Substitutions in a minibinder against a Sphingomonas carboxymuconolactone decarboxylase-like protein

The binder covered a mostly helical surface, with adjoining loops and a short strand, on a carboxymuconolactone decarboxylase-like domain-containing protein from an unclassified Sphingomonas. All structures and binding changes were computed, and none was measured in the laboratory.

Target sequence: MYRYLDRGVGRLDEPERFLLTAMRTWVGAARAGRCCCHALHAGFARRGIAEALPDFNMLMATLDQESLGQVRFGSAGSARTTDDEARLLALFATAQEGPIGRLKRVAAGLVAEDAVARLAQAADFVATAMTDTKVQRP

Starting binder, 66 residues: MSALEWWLEFVRRNPDDPIVREAKREFKASGFPDSLEEFAIFMSGYYESRLNLRFLGEDDEEEAAQ

Each step made substitutions in the best binder so far, called the template, and was compared with it.

Under S44->I and G45->V, the interface was predicted to become much weaker. In the binder's third helix, S44 had rested against target P54, while G45 grazed target C35, C36, C37 and N57. The variant could not be placed reliably, perhaps because branched side chains crowded this close approach.

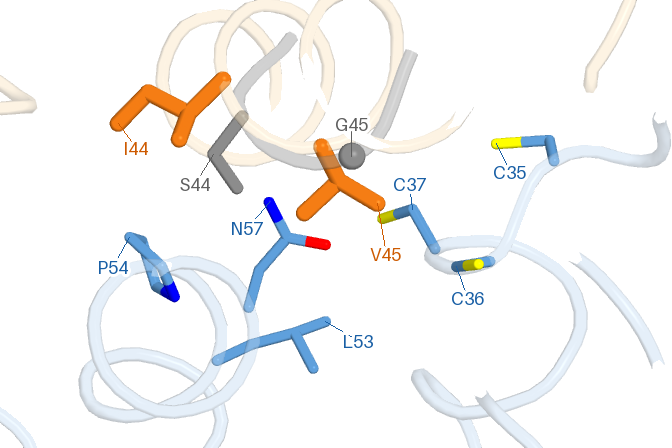
G45->V and S44->I near target C35, C37, P54 and N57, with old side chains gray, new ones orange and target residues blue. Each close-up shows one of several predicted models, with close polar atoms joined by dashes; the description keeps to bonds found in a majority of the models.

The L4->F, S49->R mutant showed enhanced predicted binding and became the template. F4, in the first helix, kept the leucine's contacts with target E51 and P54. R49, in the third, lay against target R34 and C35, which serine had only brushed. Binder I41 gained target E51, although binder F42 and Y46 loosened from target C35. Either larger side chain could have helped by covering more surface.

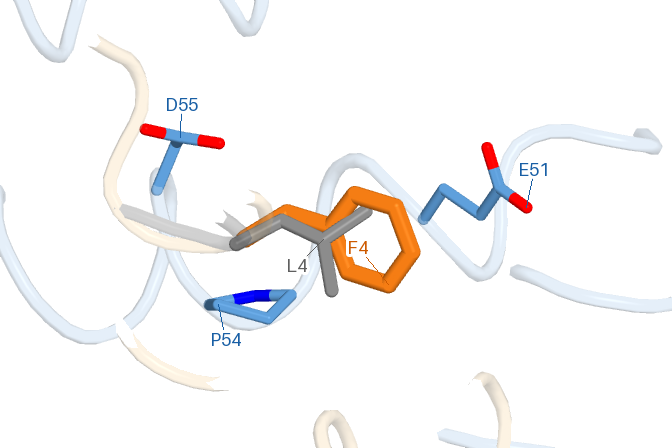
L4->F beside target E51, P54 and D55.

Carrying D60->K and E62->R, the binder was essentially unchanged in predicted binding, and the template was retained. Loop residue D60 had skimmed target F73 and G74, and neither new side chain found a lasting partner. The binder shifted, and its L53 left target A30 and R31.

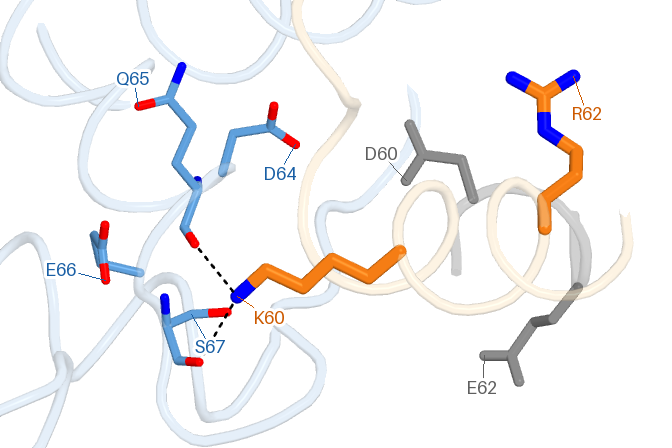
D60->K and E62->R near target D64 to S67, with the old binder laid onto the new pose.

Versus the template, L56->F with E62->P was predicted to bind about equally well and was not kept. Binder loop residue L56 had occupied a largely hydrophobic pocket of target W26, M60, L63, D64, V71 and F73. Phenylalanine kept these contacts, reached target V27 and made backbone hydrogen bonds to target R31 and D64, while position 62 stayed free. The pocket apparently accepted either hydrophobic residue.

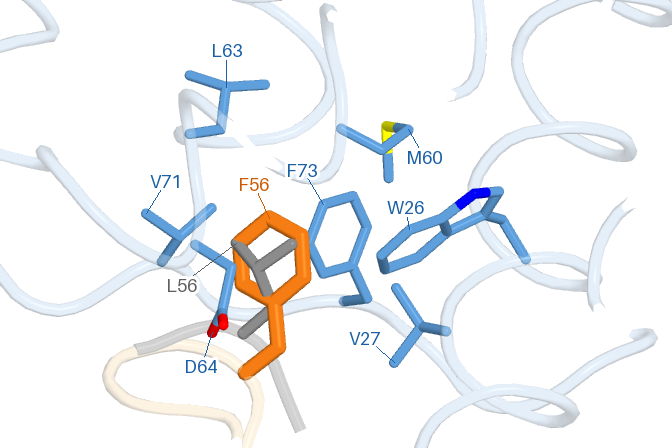
L56->F among target W26, V27, M60, L63, V71 and F73.

When F42->W, L53->E, F55->M and D60->V were applied, modelled binding weakened sharply, leaving no dependable arrangement. Binder L53 had contacted target W26, A30, R31 and D64, and binder F55 had lain on target Q65 and S67 while pairing its backbone with target V71. The other two positions were marginal. A charge replacing L53 was a plausible cause, but was not isolated.

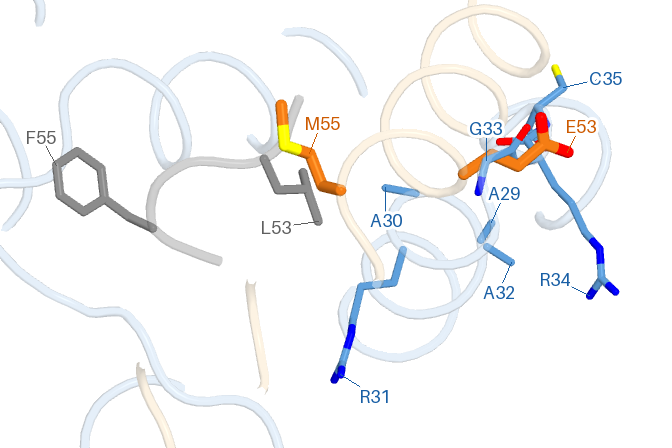
F55->M and L53->E near target A29 to C35, laid onto the template's pose.

Together, M1->R, F32->E and L56->E pushed predicted binding far downward, and the complex became uncertain. The backbone of M1 had hydrogen-bonded to target Q121, loop residue F32 had leaned on target H38 and H41, and L56 had filled the pocket. Burying carboxylates at the two hydrophobic positions was probably costly.

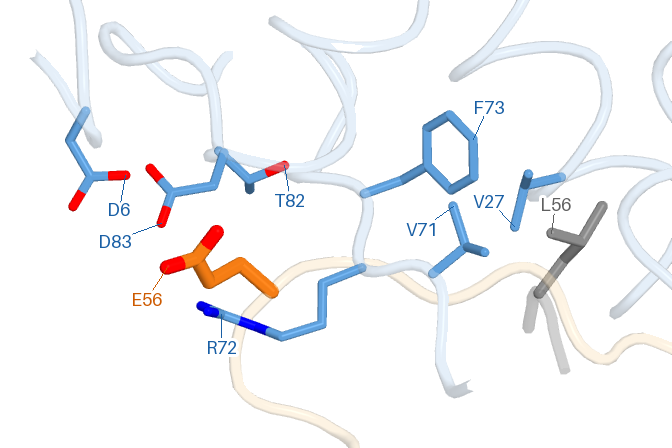
L56->E near target V27, V71 and F73, laid onto the template's pose.

Under F32->S and E58->Q, the modelled interface became much weaker. Serine only grazed target H38 and no longer reached H41, and binder S30 lost its backbone hydrogen bond to target H38. Position 58 remained at the fringe of target Q70, so losing the phenyl ring against the histidines was the likelier cause.

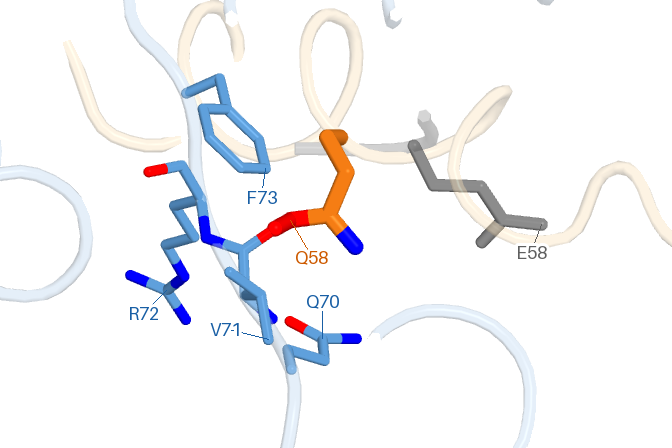
E58->Q near target Q70 to F73.

The S44->F, D60->E mutant showed greatly diminished predicted binding and had no trustworthy placement. S44 had sat against target P54 with a backbone hydrogen bond to target N57, whereas D60 was peripheral and kept its charge. As with isoleucine earlier, bulk at position 44 seemed the main difficulty.

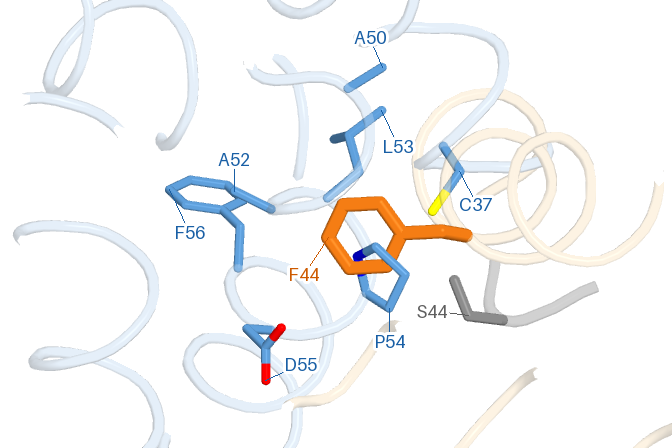
S44->F near target C37, L53 and P54, laid onto the template's pose.

Carrying A3->L, F4->W, P33->A and R49->P, the binder was severely impaired in predicted binding. It moved, and positions 3 and 4 lost their hold on target E51, P54 and D55, as did binder S2 on target F125. Position 33 lost its slight touch on target H41, and P49 met target A30 instead of R34 and C35. Crowding at the first helix or proline distorting the third could have been responsible.

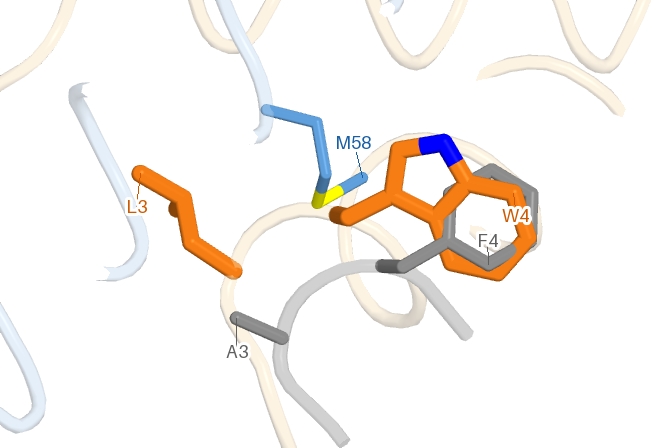
F4->W and A3->L near target M58, with the old binder laid onto the new pose.

Versus the template, D60->K, E61->L and E62->R together were predicted to bind better, and all were carried forward. The pose shifted, and strand residue 61, previously free, took over the pocket from L56, contacting target W26, V27, L63, D64, V71 and F73. K60 formed backbone hydrogen bonds with target D64 and V71, R62 with target V71 and F73, and binder A64 with target F73. Binder L53 withdrew from target A30 and R31. Since K60 and R62 alone had been neutral, the leucine made the difference in this background, probably by anchoring the strand pairing.

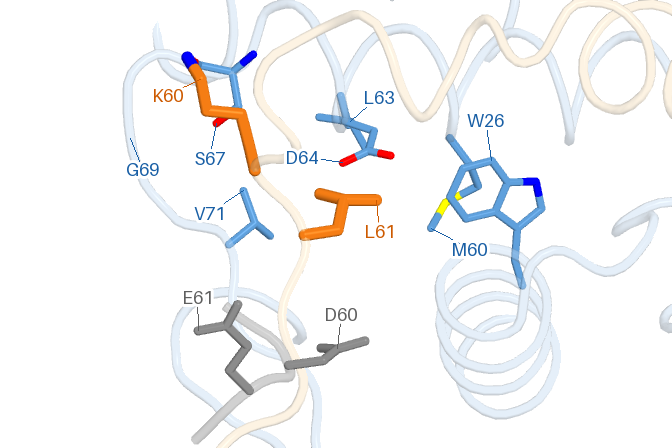
D60->K and E61->L near target W26, L63, D64 and V71, with the old binder laid onto the new pose.

When E38->L, R49->E, F55->P and L61->A were applied, predicted binding weakened greatly, and no reliable complex emerged. F55 no longer had a steady contact to lose, but E38 had hydrogen-bonded to target H41 and R49 had covered target R34 and C35. Alanine would leave much of the pocket empty, and E49 or L38 may have added to the loss.

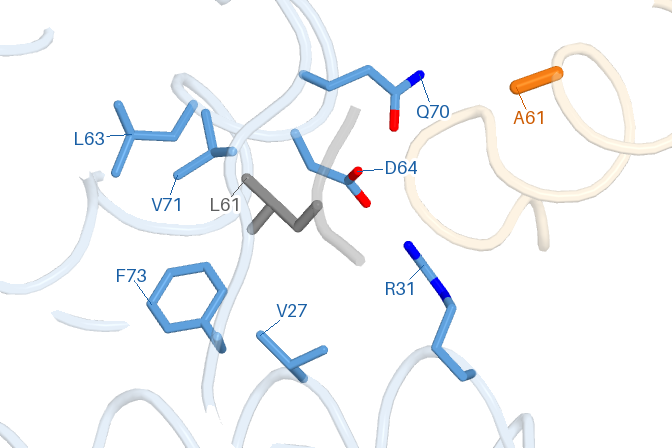
L61->A near target V27, L63, V71 and F73, laid onto the template's pose.

The pair S2->V and S30->L drove predicted binding steeply downward, leaving the binder's position unresolved. S2 had touched target F125, and S30, in the second helix, had made a backbone hydrogen bond to target H38. These contacts did not explain so large a loss.

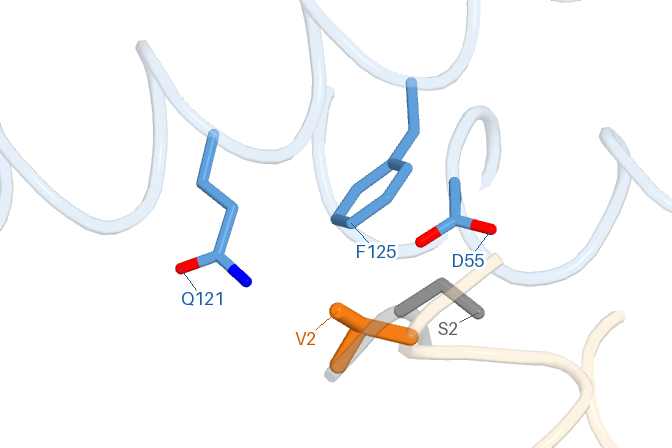
S2->V near target D55, Q121 and F125, laid onto the template's pose.

Under S2->R, F32->R, R49->S and A64->E, the interface was predicted to become far weaker, with no credible placement. These positions had engaged, respectively, target F125, the H38 and H41 pair, R34 and C35, and the backbone of F73. Position 32 had again lost its hydrophobic character and position 49 its reach, though neither effect was separable.

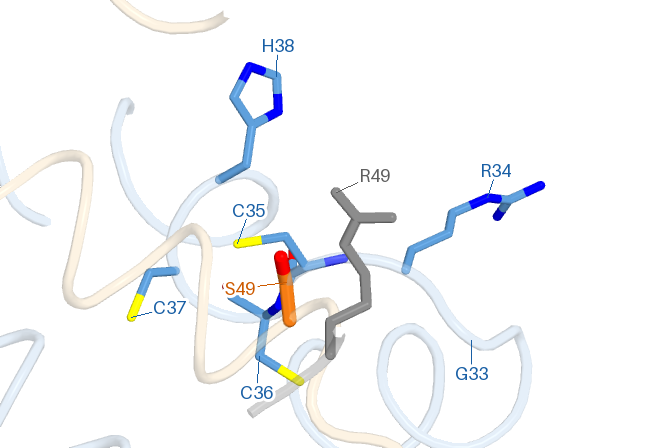
R49->S near target G33 to H38, laid onto the template's pose.

The L51->R, L56->P, E58->R, D59->S mutant showed enhanced predicted binding and became the template. Loop residue D59 had formed a salt bridge with target R31 but lay near the like charge of target D64. Serine hydrogen-bonded to target R31 without that repulsion. R51 and R58 only skimmed target Q65 and D64, respectively, and P56 made no steady contact. Binder E48 gained target A61, and binder R49 gained target G33. Less negative charge near target D64 may have contributed.

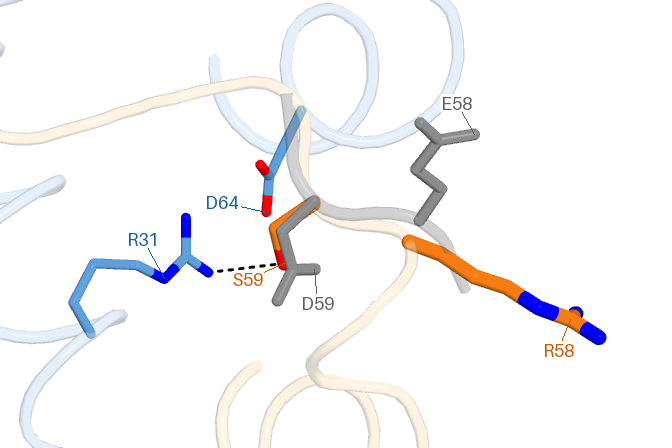
D59->S and E58->R beside target R31 and D64.

Carrying I41->Y and S59->K, the binder was heavily impaired in predicted binding and could not be positioned with any certainty. I41, in the third helix, had nestled among target A50, E51, L53 and P54, where tyrosine may have been too large. Lysine could also have disrupted the hydrogen bond to target R31.

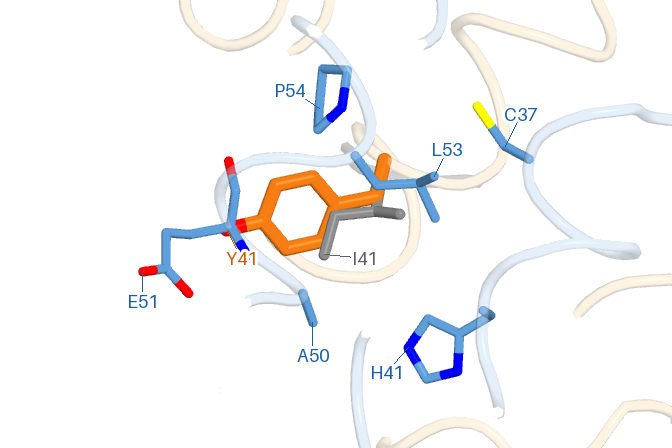
I41->Y near target A50, E51, L53 and P54.

Versus the template, F32->L with S59->R was predicted to bind about equally well and was not adopted. Leucine maintained contact with target H38 and H41, suggesting that aromaticity was dispensable. R59 exchanged the hydrogen bond to target R31 for a salt bridge with target D64, and binder L61 lost its backbone bond to target R31. This tolerance of a positive residue at 59 pointed toward tyrosine as the preceding step's problem.

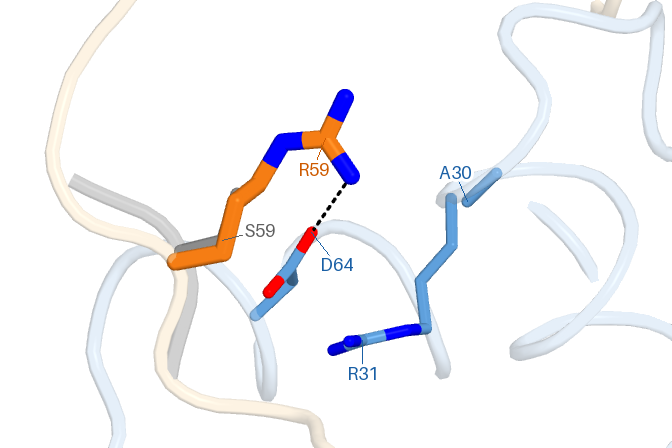
S59->R near target A30, R31 and D64.

When R49->Q, K60->D and R62->E were applied, modelled binding weakened markedly. Q49 stayed on target R34 and C35 but lost the hydrogen bond to the backbone of target G33. The binder shifted, positions 60 and 62 lost their steady contacts, including the strand pairing, and binder L61 left target V27. Repulsion between binder D60 and target D64 was one possible cause.

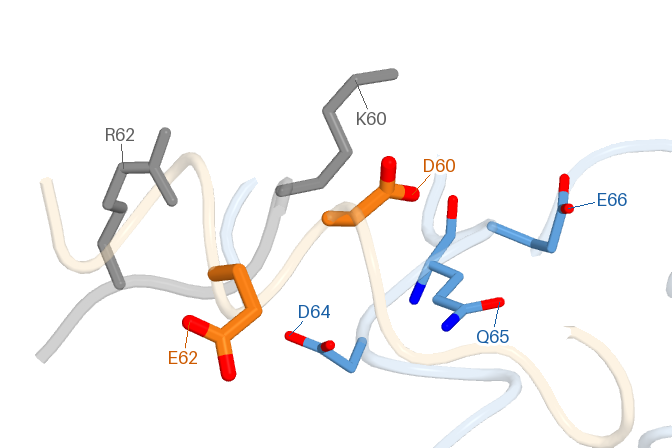
K60->D and R62->E near target D64, Q65 and E66, with the old binder laid onto the new pose.

The best design overall combined L4->F, S49->R, L51->R, L56->P, E58->R, D59->S, D60->K, E61->L and E62->R. It was predicted to bind far better than the starting binder, with a confidently modelled interface.

Final binder: MSAFEWWLEFVRRNPDDPIVREAKREFKASGFPDSLEEFAIFMSGYYERRRNLRFPGRSKLREAAQ

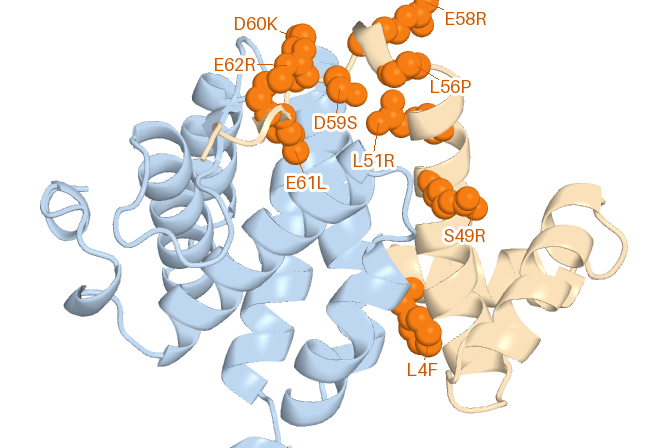
The final complex, with the target pale blue, the binder pale orange and side chains differing from the start as orange spheres.

The predictions favored a sizeable hydrophobic side chain, here binder L61, in the pocket of target W26, V27, M60, L63, V71 and F73, flanked by K60 and R62 pairing with the target's backbone. They also favored phenylalanine or leucine at binder position 32 against target H38 and H41, and arginine at 49 along target G33 to C35. Around target P54, they favored binder A3, F4 and I41, with small residues at 44 and 45. Variants with bulk at 41, 44 or 45, polar residues at 32, a charged or small pocket residue, or restored acids at 60 and 62 were disfavored, although each of these changes was tested alongside others.